Mutating an antibody Fv against a Flavobacterium columnare Arm domain

The target is the Arm DNA-binding domain-containing protein of Flavobacterium columnare.

Target sequence (residues cited without a prefix): MASINFRLKSKKSDWSTIYVRFKQGSQFDAEASTGLETPSERWSESKQEILSTKEVNYIAVNKKLNEFKIYLKNE

Starting Fv (heavy chain H: and light chain L:, each numbered sequentially): VH: QVQLQESGPGLVKPSETLSLTCAVSGYIIRPIDVWGWIRQPPGKGLEWIGSISRLRGPTYNPSLKSRVTISVDTSKNQFSLKLSSVTAADTAVYYCAGNTGRGASFGNWGQGTLVTVSS VL: QSVLTQPPSVSAAPGQKVTISCSGSSSNIGREEVSWYQQLPGTAPKRLIYDNSKRPSGIPDRFSGSKSGTSATLGITGLQTGDEADYYCGTLDSKNRYVFGGGTKLEIK

Here is the predicted structure of the unmutated complex.
Amino acid sequence: MASINFRLKSKKSDWSTIYVRFKQGSQFDAEASTGLETPSERWSESKQEILSTKEVNYIAVNKKLNEFKIYLKNE
Amino acid sequence: QVQLQESGPGLVKPSETLSLTCAVSGYIIRPIDVWGWIRQPPGKGLEWIGSISRLRGPTYNPSLKSRVTISVDTSKNQFSLKLSSVTAADTAVYYCAGNTGRGASFGNWGQGTLVTVSS
Amino acid sequence: QSVLTQPPSVSAAPGQKVTISCSGSSSNIGREEVSWYQQLPGTAPKRLIYDNSKRPSGIPDRFSGSKSGTSATLGITGLQTGDEADYYCGTLDSKNRYVFGGGTKLEIK
């Protein structure tokens, strides 16, 4: 069973890069930067998305995050 | 036990294109993995040329960006480097390397191949 | 005038301890994790430390790493003649580009 989760690189900065982790069983556990950023306070760990804000085009970034997730699942 | 092996011509003429391939064995290239090319001129330090992942595409050293192409061939489980318009300054040992885990580092390296640019 | 600055060389006697510094900036070491690589003469680099202080399997605990602010340090204790090598720090920068330090030659006298 594969799991794909996003996290912030650092919750202490005003802005943080979003990382993606792909984990499958005990042998595959990889992580990479998505190259996308968010205001740290607007990131929802539980929803795995950026909450509404004027500081970033959150709709476009959330769409890209979902595209990464789908791509990783299909591979 | 990821194994990497560089291959390609060891001698390239000035103004031509340096072309190298890195074969990955014992591991199938995944979208999240990062694969890089690093070179080392004789007696000098390591210089990152660029990296690629299937997830994000390539990122290149700005000093080389106009001359560099890195690509992945999933059907052959390989990734490659092309460096155009070479000069003697491009003479170096070329390494391929990979990151298949967590963190941003190169945990797997090929043995390196010397490429000499000479008439 | 590398983005990451290391001393060109350090030396020490067998059994002693040495540290190798790596100085960067807020756009790289200040934001990203540092790795260290050992290059024995005539060989490919080998990763010694990742994520600032973690050792890959097979790397003895006499190799250690730390990071403070925009600088990182590789520590080597119990120096052996086989440790004579070039050592490089490496990290990402804020634009997802990798950068190596200039390298430090460790001489065992």

All structures and outcomes below are computed predictions, and none has been measured experimentally.

Design 1. The first mutations are H:I28V and H:L55Y. H:Ile28 has no stable contact with the target, while H:Leu55, in CDR-H2, rests against the helical residues Phe68 and Leu72. Against the starting Fv, the advantage in predicted binding goes to the variant, which becomes the current lead. H:Tyr55 keeps both contacts, reaches Val20 and Tyr71, and hydrogen-bonds to the Ser33 backbone, although L:Glu32 loses a salt bridge to Lys9. Since H:Val28 also makes no lasting contact, fuller coverage of this hydrophobic patch is the likelier explanation, but neither mutation is tested alone.

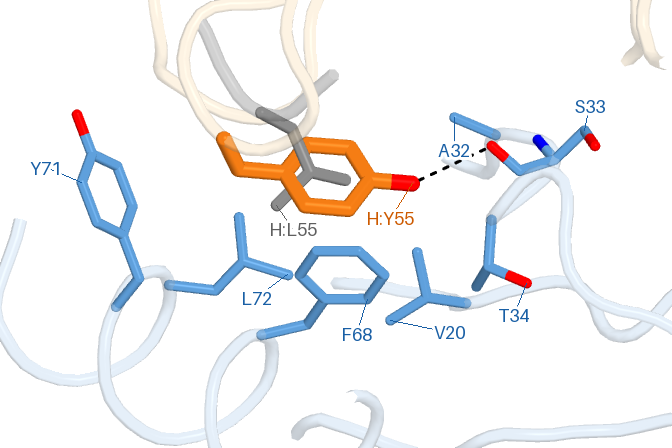
H:L55Y near Val20, Ser33, Phe68, Tyr71 and Leu72, with the old side chain in gray, the new one in orange and target residues in blue. In every panel, a dashed line is a polar contact in that particular model; the description keeps to bonds found in a majority of the models.

Design 2. H:P31M replaces a CDR-H1 proline lying against Tyr71 and Glu75. H:R56T replaces an arginine that touches Thr34 and Phe68 and hydrogen-bonds to the Ser33 backbone. If both are made, the binder is predicted to bind much worse than the current lead. No reliable pose emerges, so new contacts cannot be assigned. Losing the proline may loosen the loop, but the two effects cannot be separated.

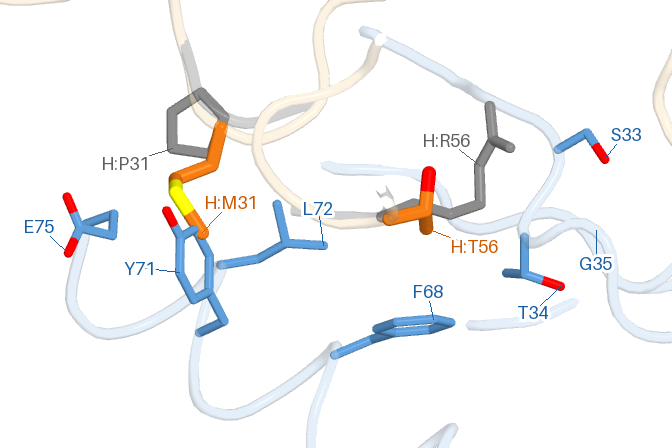
H:P31M and H:R56T overlaid on the lead's pose, near Ser33, Thr34, Phe68, Tyr71 and Glu75.

Design 3. This design combines H:R102D, L:R31M and L:S94N. H:Arg102, in CDR-H3, lies along Arg21, Asp29, Ala30 and Glu31, pairing with Glu31 despite the nearby positive charges of Arg7 and Arg21. L:Arg31 contacts Trp15, hydrogen-bonds to Thr17 and pairs with Glu37, which L:Ser94 only grazes. Predicted binding falls sharply, and the model cannot place the Fv with confidence. Removing two salt bridges while setting an aspartate beside acidic residues is a plausible cause.

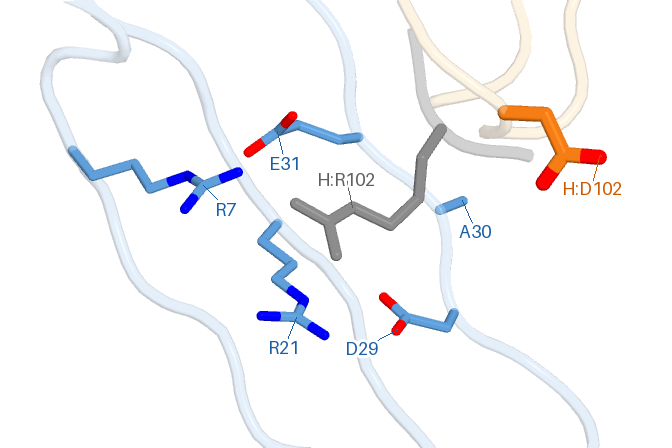
H:R102D overlaid on the lead's pose, among Arg7, Arg21, Asp29, Ala30 and Glu31.

Design 4. L:E33G removes a CDR-L1 side chain that rests against Lys9. With this mutation, the complex is expected to form less readily than the current lead's. The glycine makes no lasting contact, suggesting that the glutamate helps by offering both surface and opposite charge to the lysine.

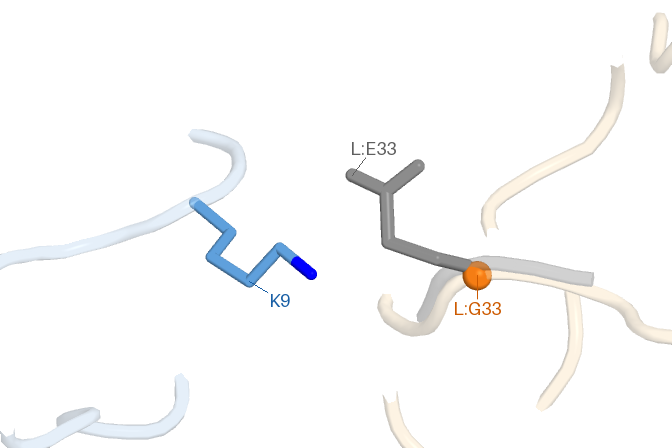
L:E33G beside Lys9.

Design 5. H:R54Y replaces an arginine paired with Glu75, and H:G101N alters a residue whose backbone hydrogen-bonds to that of Glu31. According to the structural model, the pair greatly decreases binding, leaving no dependable pose. A side chain at H:101 might obstruct the close approach of the two backbones, though the tyrosine could also be responsible.

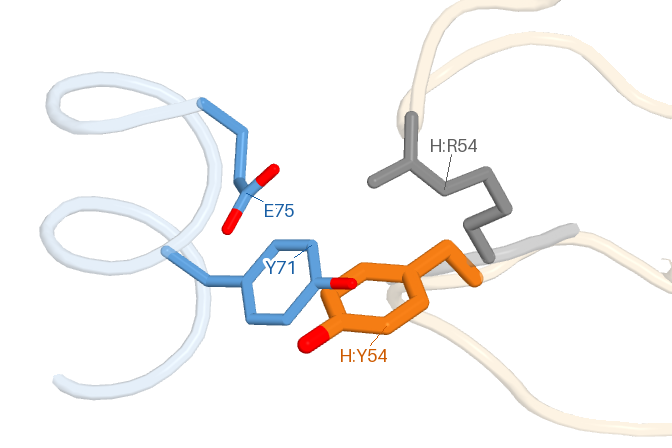
H:R54Y overlaid on the lead's pose, near Tyr71 and Glu75.

Design 6. The mutations are H:I32M and H:G103A. H:Ile32 sits against Val20, Phe22, Phe28 and Ala30 on the target's strands, while H:Gly103 brushes Lys9 and Glu31. In predicted binding, the current lead has a large advantage. The variant's placement is uncertain. Flexible methionine may fit the hydrophobic surface less well than branched isoleucine, or the added methyl group may crowd CDR-H3.

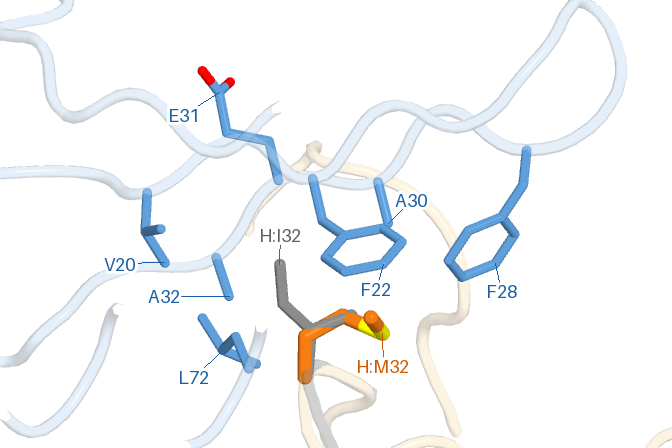
H:I32M overlaid on the lead's pose, among Val20, Phe22, Phe28 and Ala30.

Design 7. H:I32L changes the same isoleucine, together with H:R30Q, at an arginine resting on Phe28, and L:S94N, at the edge of Glu37. If these are made, the model expects far weaker binding. Again there is no trustworthy pose. Leucine is as hydrophobic as isoleucine, so shape may matter at H:32, but the other mutations prevent a firm conclusion.

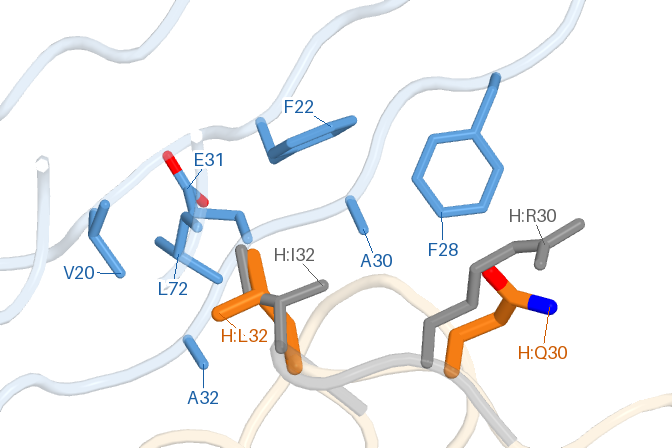
H:I32L and H:R30Q with Val20, Phe22, Phe28 and Ala30.

Design 8. This design makes H:V34G, L:E32V and L:D51N. H:Val34 lightly touches Ala32, L:Glu32 hydrogen-bonds to Thr17 and Tyr19, and L:Asp51, in CDR-L2, forms a salt bridge with Lys9. Computed binding drops steeply, with no convincing arrangement of the complex. Valine cannot supply those hydrogen bonds and asparagine lacks the charge, so the light chain probably loses important polar contacts.

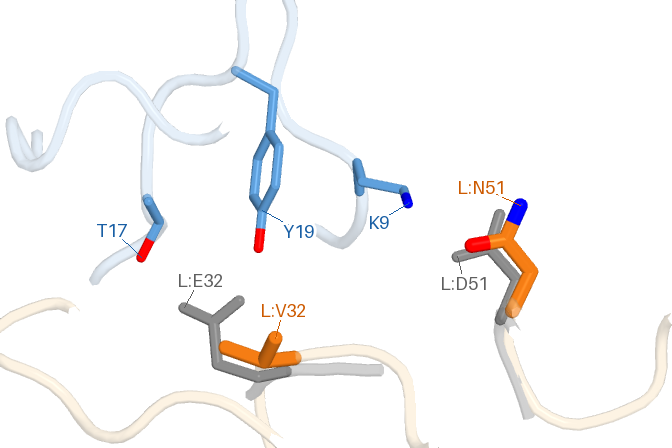
L:E32V and L:D51N overlaid on the lead's pose, near Lys9, Thr17 and Tyr19.

Design 9. H:R54L, H:Y55L and H:R56V rewrite three consecutive CDR-H2 residues. These hold the salt bridge to Glu75, the packing around Val20, Phe68, Tyr71 and Leu72, and two hydrogen bonds to the Ser33 backbone. The complex is predicted to form much more readily, and this design becomes the current lead. H:Leu54 skims Tyr71, the restored H:Leu55 contacts Phe68, Tyr71 and Leu72, and H:Val56 rests on Thr34. With the polar bonds gone, the contacts alone do not explain the gain. A compact, uncharged loop may suit this hydrophobic face better than one bearing two flexible arginines, which are costly to take out of water.

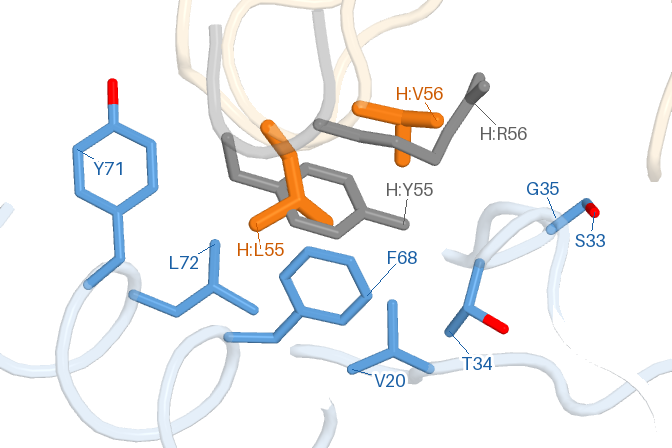
H:Y55L and H:R56V near Ser33, Thr34, Phe68, Tyr71 and Leu72.

Design 10. H:R102H replaces the arginine that now lies against Arg21 and Asp29 and forms salt bridges with Asp29 and Glu31. According to the model, this greatly decreases binding. The histidine holds no stable contact, and H:Ile32 loses Phe22. Shorter and mostly neutral, histidine probably cannot reproduce the arginine's reach or charge pairing.

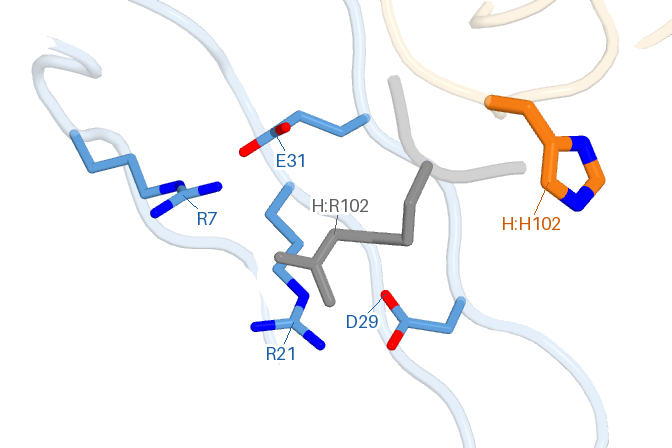
H:R102H among Arg7, Arg21, Asp29 and Glu31.

Design 11. H:I32V shortens the side chain on Val20, Phe22 and Ala30. H:L54Y enlarges one that grazes Tyr71, and H:L55S replaces the leucine on Phe68, Tyr71 and Leu72. The predicted advantage lies heavily with the current lead. No pose is well supported. Shrinking two hydrophobic anchors at once is a likely cause, although tyrosine at H:54, also present in design 5, may contribute.

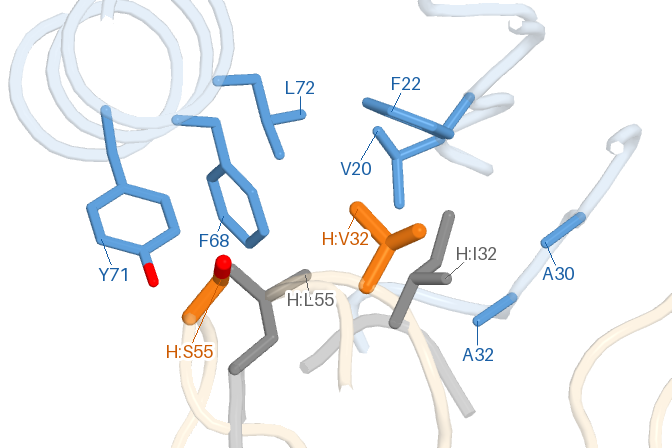
H:I32V and H:L55S with Val20, Phe22, Ala30, Phe68, Tyr71 and Leu72.

Design 12. H:D33N neutralizes a CDR-H1 aspartate that has no stable target contact. If it is made, the binder is predicted to bind better, and the variant becomes the current lead. The asparagine only brushes Ala30, but H:Arg30 gains a hydrogen bond to Gln24 and the H:Gly103 backbone gains one to Glu31. Removing a negative charge near the strand bearing Asp29 and Glu31 may let the neighboring loops settle more closely.

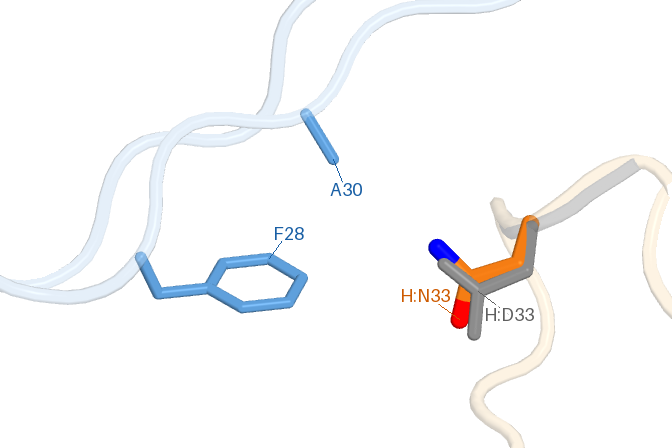
H:D33N near Phe28 and Ala30.

Design 13. H:R102Y replaces the arginine that contacts Arg21 and pairs with Asp29. L:N96H replaces a CDR-L3 asparagine that hydrogen-bonds to Ser33 and rests on Gly35. Predicted binding goes down. The histidine keeps both contacts, while the tyrosine hydrogen-bonds to Arg21 and Asp29 and also touches Ala30 and Glu31. These added contacts may not repay the lost salt bridge, though L:Leu92 also parts from Tyr19 and neither mutation is isolated.

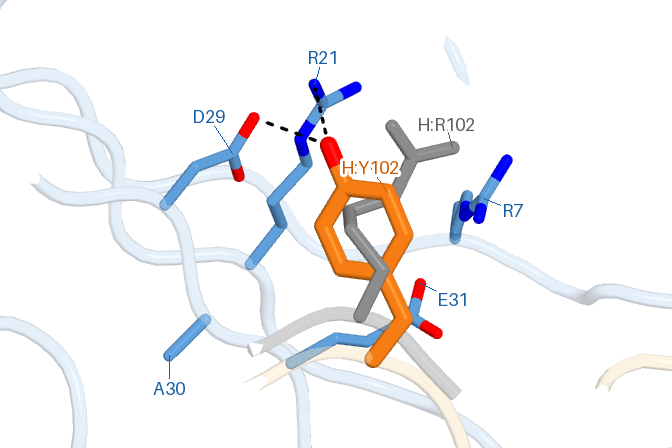
H:R102Y among Arg21, Asp29, Ala30 and Glu31.

Design 14. H:V34G, at the valine grazing Ala32, is combined with L:R31K and L:E33A. L:Arg31 engages Trp15, Thr17 and Glu37, and L:Glu33 lies against Lys9. The complex is expected to form less readily than the current lead's. The glycine has no lasting contact, and the alanine still touches Lys9. The lysine keeps the Glu37 salt bridge but loses Trp15 and Thr17, suggesting that arginine's flat guanidinium group offers more here than charge alone.

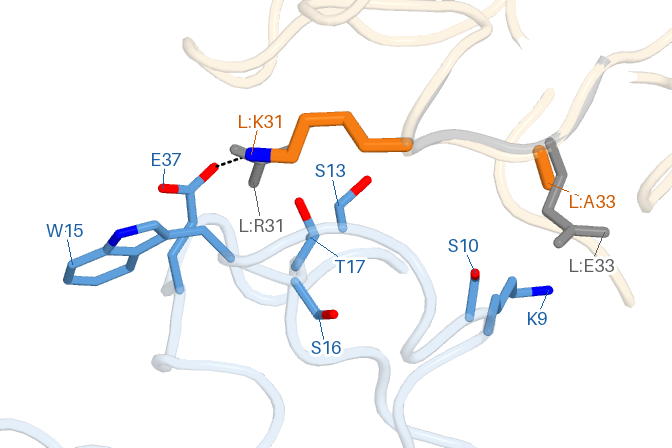
L:R31K and L:E33A near Lys9, Trp15, Thr17 and Glu37.

Design 15. L:G30T adds a side chain to a CDR-L1 residue whose backbone hydrogen-bonds to Ser13. According to the model, binding is essentially unaffected, and the current lead stays. The threonine trades that bond for glancing contacts with Ser10, Lys12 and Ser13, so this loop at the rim appears tolerant.

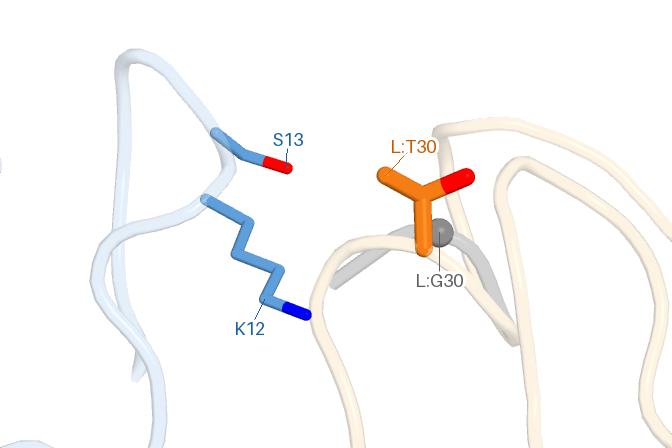
L:G30T beside Lys12 and Ser13.

Design 16. H:G103V places a branched side chain where the backbone hydrogen-bonds to Glu31. In predicted binding, the current lead comes out far ahead. The valine loses that bond and only skims Lys9 and Glu31. H:Arg102 picks up contacts, but H:Ala104 leaves Tyr19, and both L:Glu33 and L:Asp51 leave Lys9. The added bulk seems to disturb both chains, consistent with the result for alanine in design 6.

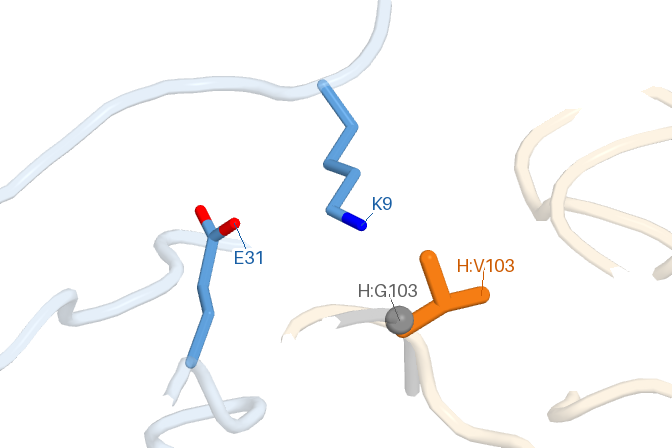
H:G103V near Lys9 and Glu31.

Design 17. H:A104P replaces an alanine resting on Tyr19, and L:S26Y replaces a serine that grazes Ser13. If both are made, the binder is expected to bind about equally well, so the current lead is retained. The proline preserves the Tyr19 contact, and the tyrosine finds no stable partner. H:Arg102 loses its Asp29 salt bridge but gains contact with Glu31, changes that may roughly cancel.

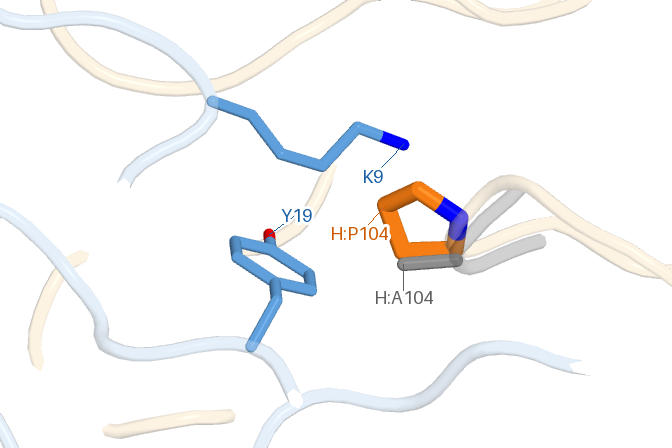
H:A104P near Lys9 and Tyr19.

Design 18. L:N96Q lengthens the amide side chain that contacts Ser33 and Gly35. Predicted binding stays about level, and the mutation is not carried forward. Glutamine keeps both contacts and adds a hydrogen bond to Thr17, which may merely replace a bond to water.

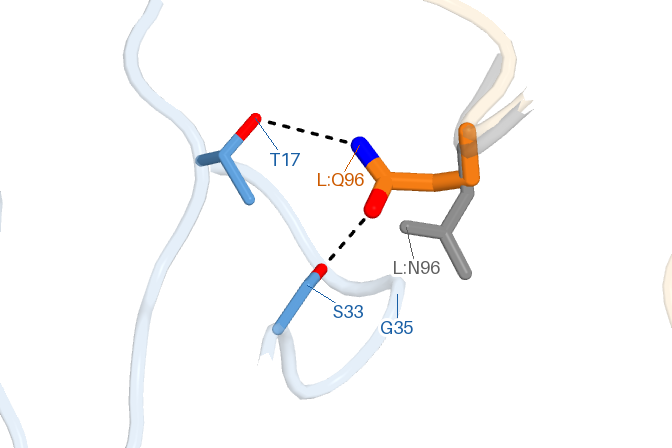
L:N96Q with Thr17, Ser33 and Gly35.

The best Fv overall is design 12, which has a confidently modelled interface and is predicted to bind far better than the start. It carries H:I28V, H:D33N, H:R54L and H:R56V, with H:55 returned to leucine.

Final sequence: VH: QVQLQESGPGLVKPSETLSLTCAVSGYVIRPINVWGWIRQPPGKGLEWIGSISLLVGPTYNPSLKSRVTISVDTSKNQFSLKLSSVTAADTAVYYCAGNTGRGASFGNWGQGTLVTVSS VL: QSVLTQPPSVSAAPGQKVTISCSGSSSNIGREEVSWYQQLPGTAPKRLIYDNSKRPSGIPDRFSGSKSGTSATLGITGLQTGDEADYYCGTLDSKNRYVFGGGTKLEIK

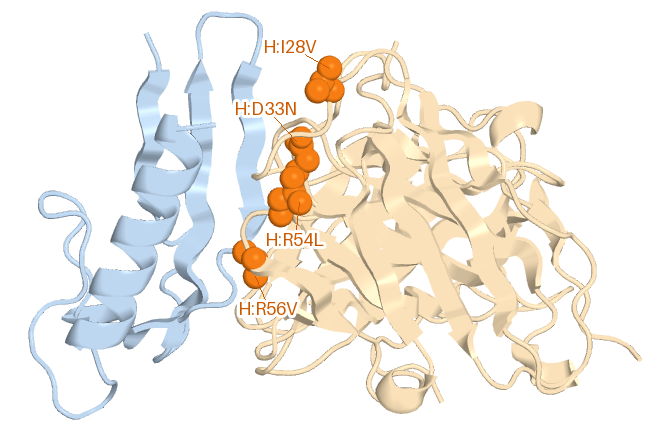
The final complex, with the target in pale blue, the binder in pale orange and side chains that differ from the start as orange spheres.

For this target, the predictions favor two hydrophobic anchors: isoleucine at H:32 on Val20, Phe22, Phe28 and Ala30, and leucine at H:55 on Phe68, Tyr71 and Leu72. H:Pro31 and H:Arg30 pack alongside. The best design surrounds these anchors with uncharged residues, namely asparagine at H:33 and aliphatic side chains at H:54 and H:56. Along the strand bearing Asp29 and Glu31, the predictions favor arginine at H:102 between glycines at H:101 and H:103, whose backbones bond to Glu31.

On the light chain, they favor arginine at L:31 for Trp15, Thr17 and Glu37, glutamate at L:32 for Thr17 and Tyr19, and acidic residues at L:33 and L:51 near Lys9. L:30, H:104, L:26 and L:96 tolerate some change without predicted gain. The clearest things to avoid are bulk at H:103, histidine in place of H:Arg102 and loss of the side chain at L:33. Replacing H:Ile32 or making H:55 small and polar also looks unfavorable, although that evidence comes only from combined mutations.